Interviewer: What chemical problem does this site on a putative quinol monooxygenase from Enterobacterales pose?

Designer: Its helices and strands mix hydrophobic, polar and charged side chains, so a binder must cover greasy surface while compensating any polar groups it cuts off from water. All structures and binding effects here come from computational prediction, not laboratory measurement.

Interviewer: The target is: MLNVIDEDFIKPESIDTVLPFYRVLIAATTEEPLCIACNLYRDEKDPGHFIFIEEWPDRAALDTHCTSEHFTRLVPLIDQHTRKAAQYILMDVRVDPER

The starting minibinder, our first reference, is: SREMKVANEIKEALSSDDTKVVGEKIIELIEKIMNGEITVDELKTALENLLEAYRDRLSFLMYQVTKFYFNKFIKVASQ

Predicted complex (target, then binder):
């Protein structure tokens, strides 16, 4: 089980431009047979700060996603509008309250 | 040509301030293989070295996009 946080930092003037790209990306990603979850949120205090919360069965599923038509087409289009580099956190170990 | 189609895709995909220099270096390698200045094996080695050199300067997502285009171009150049 692999959990992902992806934080995108979009220029304020570009938010309306990237929203359609995000919507297509989310729709196509959630149709992937191996996608467990893909949700996009906006930071309450920063409208250009977009946060993906994703869940994949394993790294191979994530690697497949990264070669998909929607990923390879849409990610560069979004990247052209960033105000700083995206932050990407891969999380494979869940801290268990029982240890 | 197939090579020029991939070159144009790379130019568009790697056109941000942070990715532009990687895109330009890839285009230089494309020109060299098209002109017969390097072999496919030399291209593959050069692209692998370039990807590793920029690993820490690219976001994770753009690293994956760059890797995708490297593999696409190697496939075209091998045909």
């Amino acid at each position: 089980m692999l959990n992902v946080i992806d934080e995108d930092f979009i220029k304020p003037e570009s938010i309306d431009t990237v929203l359609p790209f995000y919507r297509v990306l989310i729709a196509a990603t959630t149709e992937e047979p191996l996608c467990i979850a893909c949700n996009l949120y906006r930071d309450e205090k920063d409208p250009g700060h977009f946060i993906f919360i994703e869940e994949w069965p394993d790294r191979a599923a994530l690697d497949t996603h990264c070669t998909s038509e929607h990923f390879t087409r849409l990610v560069p289009l979004i990247d052209q509008h960033t105000r700083k580099a995206a932050q990407y956190i891969l999380m494979d170990v869940r801290v268990d309250p029982e240890r | 040509s197939r090579e020029m189609k991939v070159a144009n895709e790379i130019k568009e995909a790697l056109s941000s301030d942070d990715t532009k220099v990687v895109g330009e270096k890839i285009i230089e390698l494309i020109e060299k293989i098209m002109n017969g200045e390097i072999t496919v094996d030399e291209l593959k080695t050069a692209l692998e070295n370039l990807l590793e050199a920029y690993r820490d300067r690219l976001s994770f997502l753009m690293y994956q996009v760059t890797k995708f285009y490297f593999n696409k171009f190697i496939k075209v150049a091998s045909q």

Each design makes substitutions in the reference, the best binder so far. Verdict on p.Met62Glu/p.Phe68Tyr?

Designer: Predicted to be detrimental. In the reference, Met62 on binder helix 4 rests against target Val75, Pro76 and Asp79, while Phe68 meets target Thr67 and Thr72. The variant cannot be placed reliably. Glutamate may be repelled by Asp79, but either substitution could be responsible.

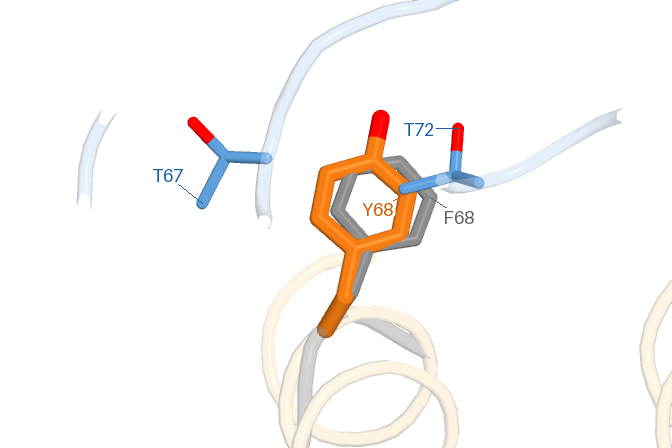
Substitution p.Phe68Tyr, overlaid on the reference pose near target Thr67 and Thr72, with the old side chain gray, the new orange and target residues blue. Dashes in these pictures mark polar contacts in a single prediction; the discussion ignores those that don't recur across predictions.

Interviewer: Does p.Ser16Arg/p.Met62Tyr favour binding or disfavour it?

Designer: Disfavours it, by prediction. The binder's loop residue Ser16 normally hydrogen-bonds to target Asp79, which Met62 also touches. Bulkier residues might crowd that spot, though no dependable pose shows this.

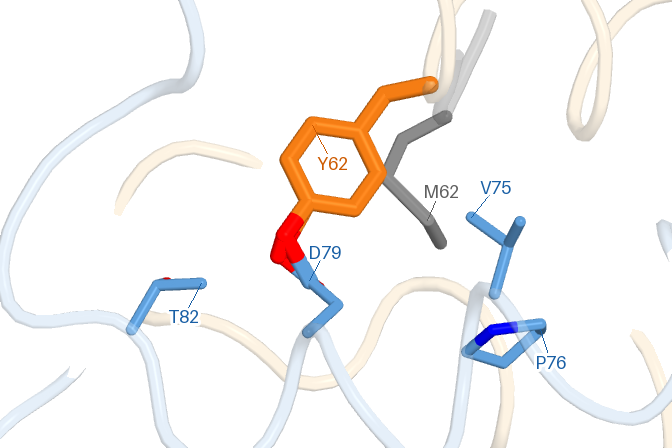
Substitution p.Met62Tyr with target Val75, Pro76, Asp79 and Thr82.

Interviewer: Tell me whether p.Ser15Ala/p.Met62Phe affects binding.

Designer: It seems to: predicted binding weakens. Alanine lacks the hydroxyl through which binder Ser15 hydrogen-bonds to target Gln80, and phenylalanine is less adaptable than methionine. With the placement uncertain, either explanation remains possible.

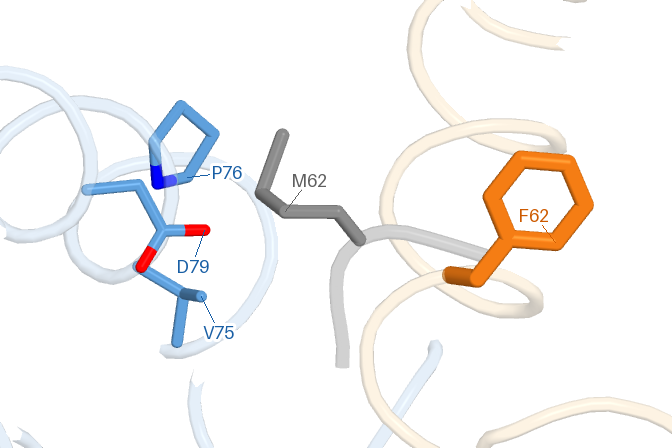
Substitution p.Met62Phe with target Val75, Pro76 and Asp79.

Interviewer: What would you expect p.Leu61Pro to do to binding?

Designer: Probably strengthen it, so this becomes the reference. Leucine touches target Phe71, Val75 and Tyr88. Proline keeps only Tyr88, but binder Ser16 now nestles against target Asp79, and binder Ser59 against target Ala86. Proline often suits a helix's first turn, and may steady the start of helix 4.

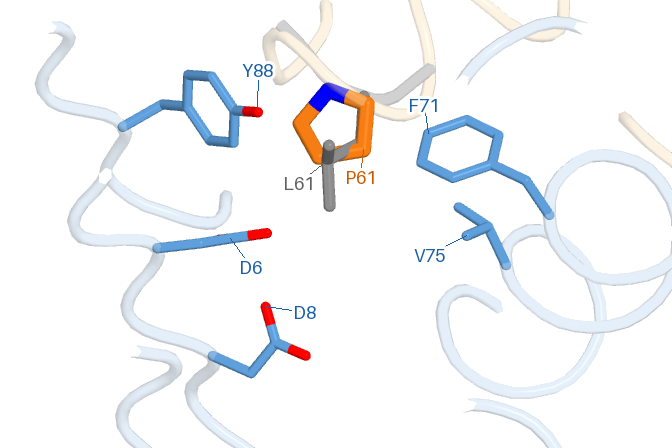
Substitution p.Leu61Pro with target Asp6, Asp8, Phe71, Val75 and Tyr88.

Interviewer: Is binding with p.Gln64Tyr stronger or weaker?

Designer: Much weaker, as modelled. Gln64, on binder helix 4, fits against target Cys66 and Phe71. Tyrosine leaves the binding arrangement unresolved, perhaps because its ring needs more room.

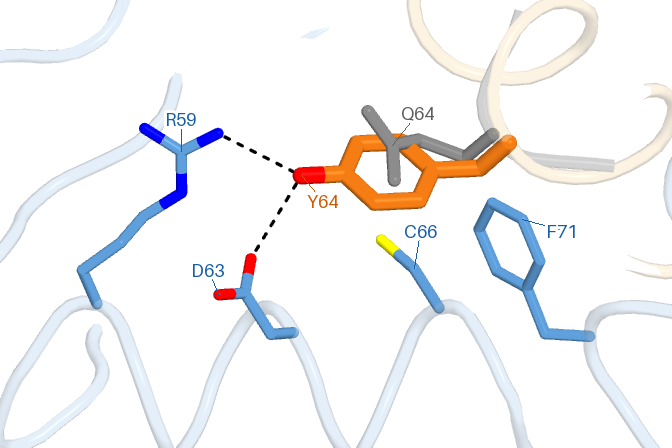
Substitution p.Gln64Tyr with target Arg59, Asp63, Cys66 and Phe71.

Interviewer: Would you expect p.Pro61Lys to destabilise the complex?

Designer: No, it is predicted to be greatly stabilised, and Lys61 is carried forward. Lysine keeps target Tyr88, regains Phe71 and Val75, lies against Asp6 and forms salt bridges with Asp6 and Asp8. Binder Ser59 loses its packing against target Ala86. Lysine's hydrocarbon stem apparently serves as leucine does, while its charged tip satisfies the acidic strand.

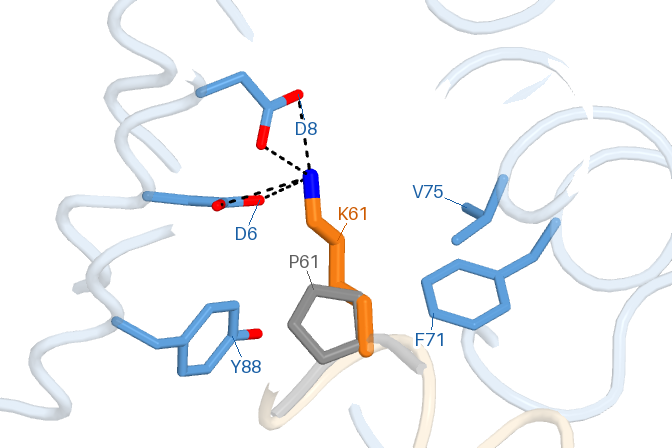
Substitution p.Pro61Lys with target Asp6, Asp8, Phe71, Val75 and Tyr88.

Interviewer: Verdict on p.Ala13Gly/p.Phe60Val?

Designer: Strongly detrimental in the prediction. Ala13, on binder helix 1, sits against target Pro76, which glycine only grazes. Valine retains Phe60's contact with target Tyr88, but binder Lys61 loses Tyr88 and binder Gln64 loses target Phe71. Together, the smaller residues may loosen neighbouring packing.

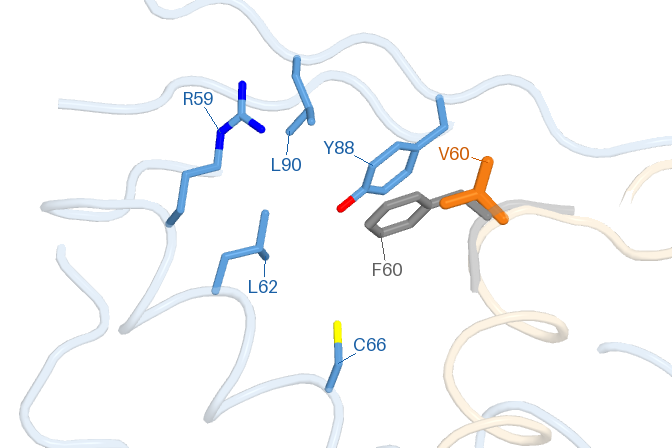
Substitution p.Phe60Val with target Arg59, Leu62, Cys66, Tyr88 and Leu90.

Interviewer: Does p.Lys61Ile/p.Phe68His favour binding or disfavour it?

Designer: It heavily disfavours predicted binding, leaving no trustworthy pose. Isoleucine cannot form salt bridges with target Asp6 and Asp8, and histidine offers target Thr67 and Thr72 a smaller, more polar ring. Their effects cannot be separated.

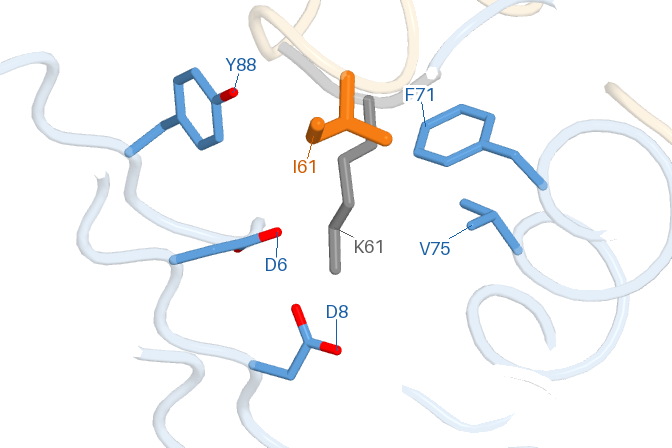
Substitution p.Lys61Ile with target Asp6, Asp8, Phe71, Val75 and Tyr88.

Interviewer: Tell me whether p.Ile26Gly affects binding.

Designer: It seems to: computed binding weakens. Neither residue at this helix 2 position holds steady contact with the target, so the effect is presumably indirect. Binder Tyr69 gains packing and a hydrogen bond to target Thr72's backbone. However, binder Ala13 leaves target Pro76, and binder Ser15 and Ser16 lose their hydrogen bonds to target Gln80 and Asp79.

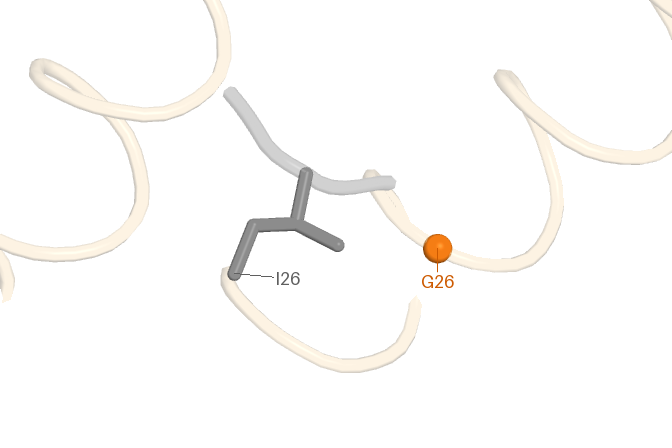
Substitution p.Ile26Gly, with the old binder overlaid on the new pose and no target residue near enough to draw.

Interviewer: What would you expect p.Ser59Thr/p.Tyr69Gln to do to binding?

Designer: Probably weaken it. In the binder's loop, Ser59 skims target Ala86, whereas threonine settles against target Ala85. On helix 4, glutamine loses Tyr69's light touch on target Thr72. These small shifts do not clearly explain the result.

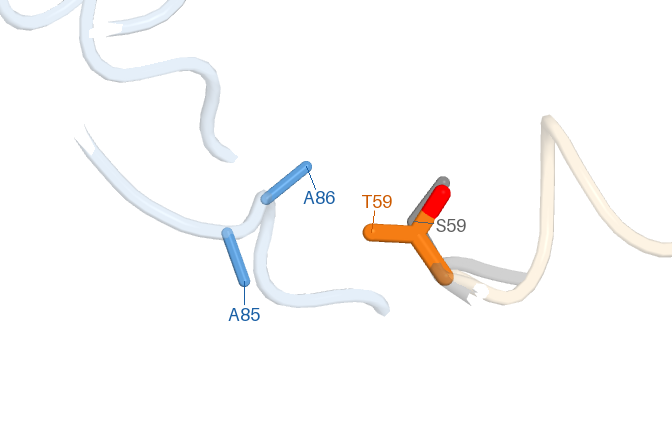
Substitution p.Ser59Thr with target Ala85 and Ala86.

Interviewer: Stronger or weaker with p.Ser59Val/p.Phe60Tyr?

Designer: Far weaker, by prediction, and the docking is uncertain. Valine removes a loop hydroxyl near target Ala86, while tyrosine adds one to the ring lying against target Tyr88. Either might disturb the fit where helix 4 begins.

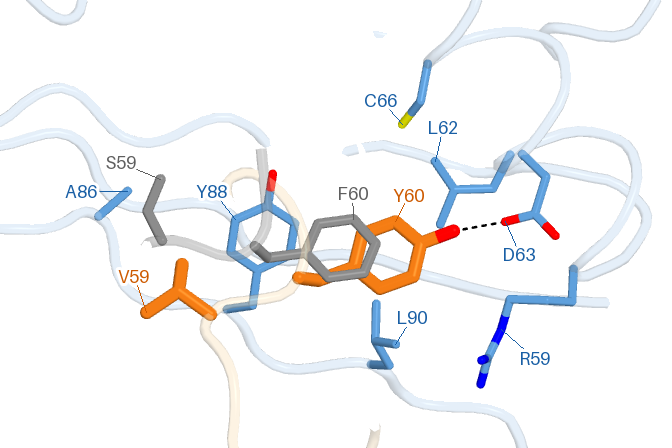
Substitutions p.Ser59Val/p.Phe60Tyr with target residues including Leu62, Cys66, Ala86 and Tyr88.

Interviewer: Would you expect p.Val22Ile to destabilise the complex?

Designer: No, predicted stability stays about the same, and the reference stands. Neither side chain on binder helix 2 consistently reaches the target, and the extra carbon seems tolerated.

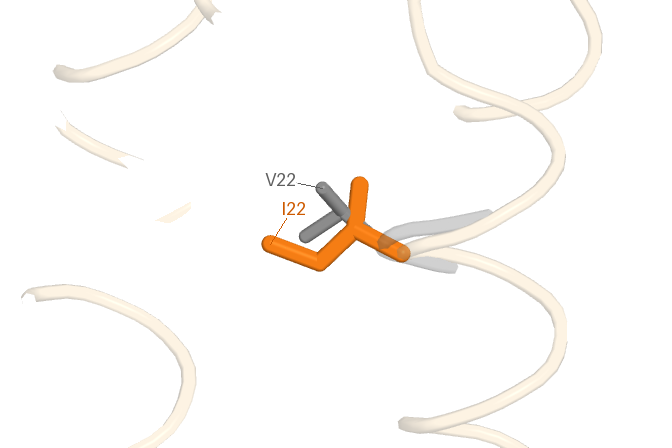
Substitution p.Val22Ile, with no target residue near enough to draw.

Interviewer: Verdict on p.Glu12Lys?

Designer: Roughly neutral, as modelled, so Glu12 stays. Both residues on binder helix 1 merely brush target Gln80, which may be why reversing the charge matters little.

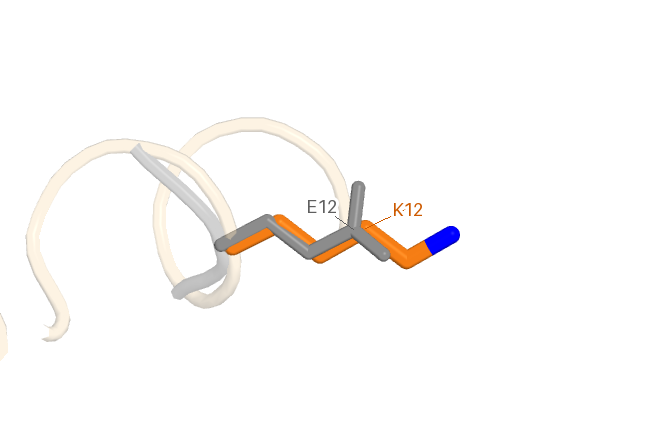
Substitution p.Glu12Lys, with no target residue within drawing range.

Interviewer: Does p.Lys61Met/p.Gln64Tyr favour binding or disfavour it?

Designer: Sharply disfavours it in the prediction, with no credible placement. Methionine lacks the charge that pairs with target Asp6 and Asp8. But tyrosine in place of Gln64, beside target Cys66 and Phe71, is already very costly alone in the Pro61 binder, so methionine's share is unclear.

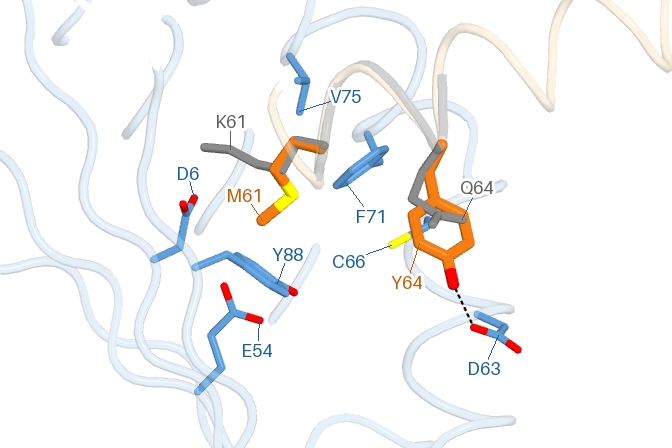
Substitutions p.Lys61Met/p.Gln64Tyr with target residues including Asp6, Cys66, Phe71 and Tyr88.

Interviewer: Tell me whether p.Lys61His affects binding.

Designer: It seems to: modelled binding weakens greatly. Histidine still touches target Asp6, Phe71 and Val75, and hydrogen-bonds to Asp6, but the salt bridges and the contact with target Tyr88 disappear. A shorter, mostly uncharged side chain appears to be a poor substitute for lysine.

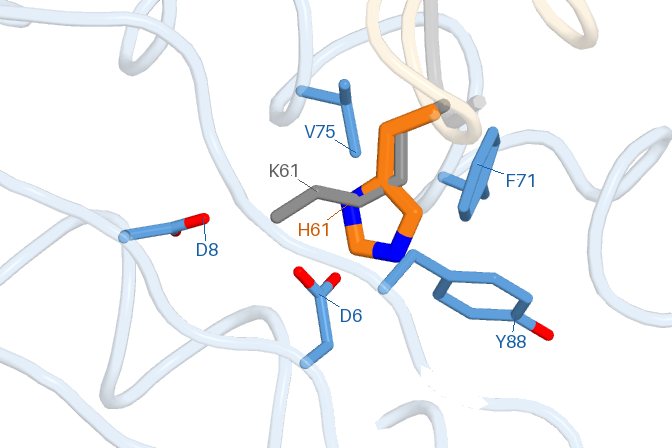
Substitution p.Lys61His with target Asp6, Asp8, Phe71, Val75 and Tyr88.

Interviewer: What would you expect p.Ile26Gly/p.Ile33Tyr to do to binding?

Designer: Probably strengthen it, and both substitutions are kept. Neither helix 2 position steadily contacts the target, before or after. Binder Gln64 loses target Phe71, while binder Tyr69 leans on target Thr72 and hydrogen-bonds to its backbone. That gain also occurs with p.Ile26Gly alone, but here the contacts of binder Ala13, Ser15 and Ser16 survive. Tyr33 therefore seems to help alongside Gly26, perhaps through internal repacking; its effect alone is unknown.

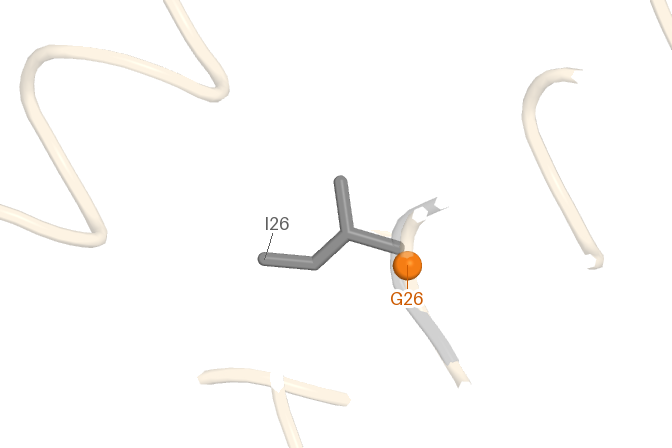
Substitution p.Ile26Gly, with no target residue close enough to show.

Interviewer: Which design ranks highest overall?

Designer: The one carrying p.Ile26Gly/p.Ile33Tyr/p.Leu61Lys, predicted to bind far better than the start, with a confidently modelled interface. Its sequence is: SREMKVANEIKEALSSDDTKVVGEKGIELIEKYMNGEITVDELKTALENLLEAYRDRLSFKMYQVTKFYFNKFIKVASQ

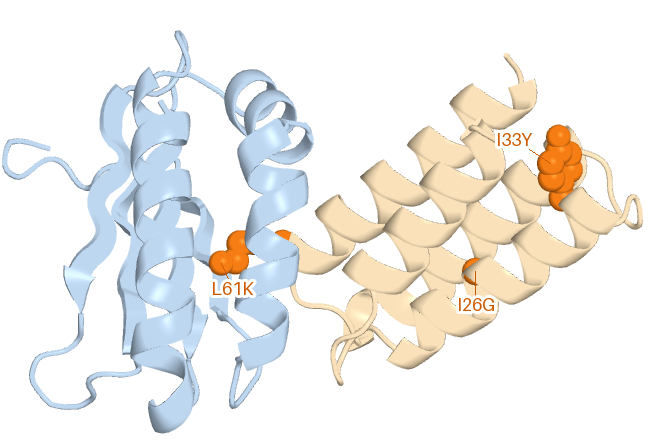
The whole final complex, with the target pale blue, the binder pale orange and side chains differing from the start as orange spheres.

Interviewer: What does this target want from a binder?

Designer: The predictions favour an interface carried by helix 4, with lysine at binder position 61: long enough to cross target Phe71, Val75 and Tyr88, and positively charged to meet Asp6 and Asp8. Hydrophobic binder residues surround it: Phe60 on target Tyr88, Met62 and Val65 on target Val75 and Pro76, and Phe68 on target Thr67 and Thr72. Binder Gln64 fits against target Cys66, and small Ala13 against target Pro76. Binder Ser15, Ser16 and Tyr69 supply hydrogen bonds to target Gln80, Asp79 and Thr72, respectively.

In the binder, the predictions argue against histidine replacing Lys61, tyrosine at 64, and Gly26 without Tyr33. Replacing Phe60, Met62 or Phe68 also looks risky, although that evidence comes only from paired substitutions.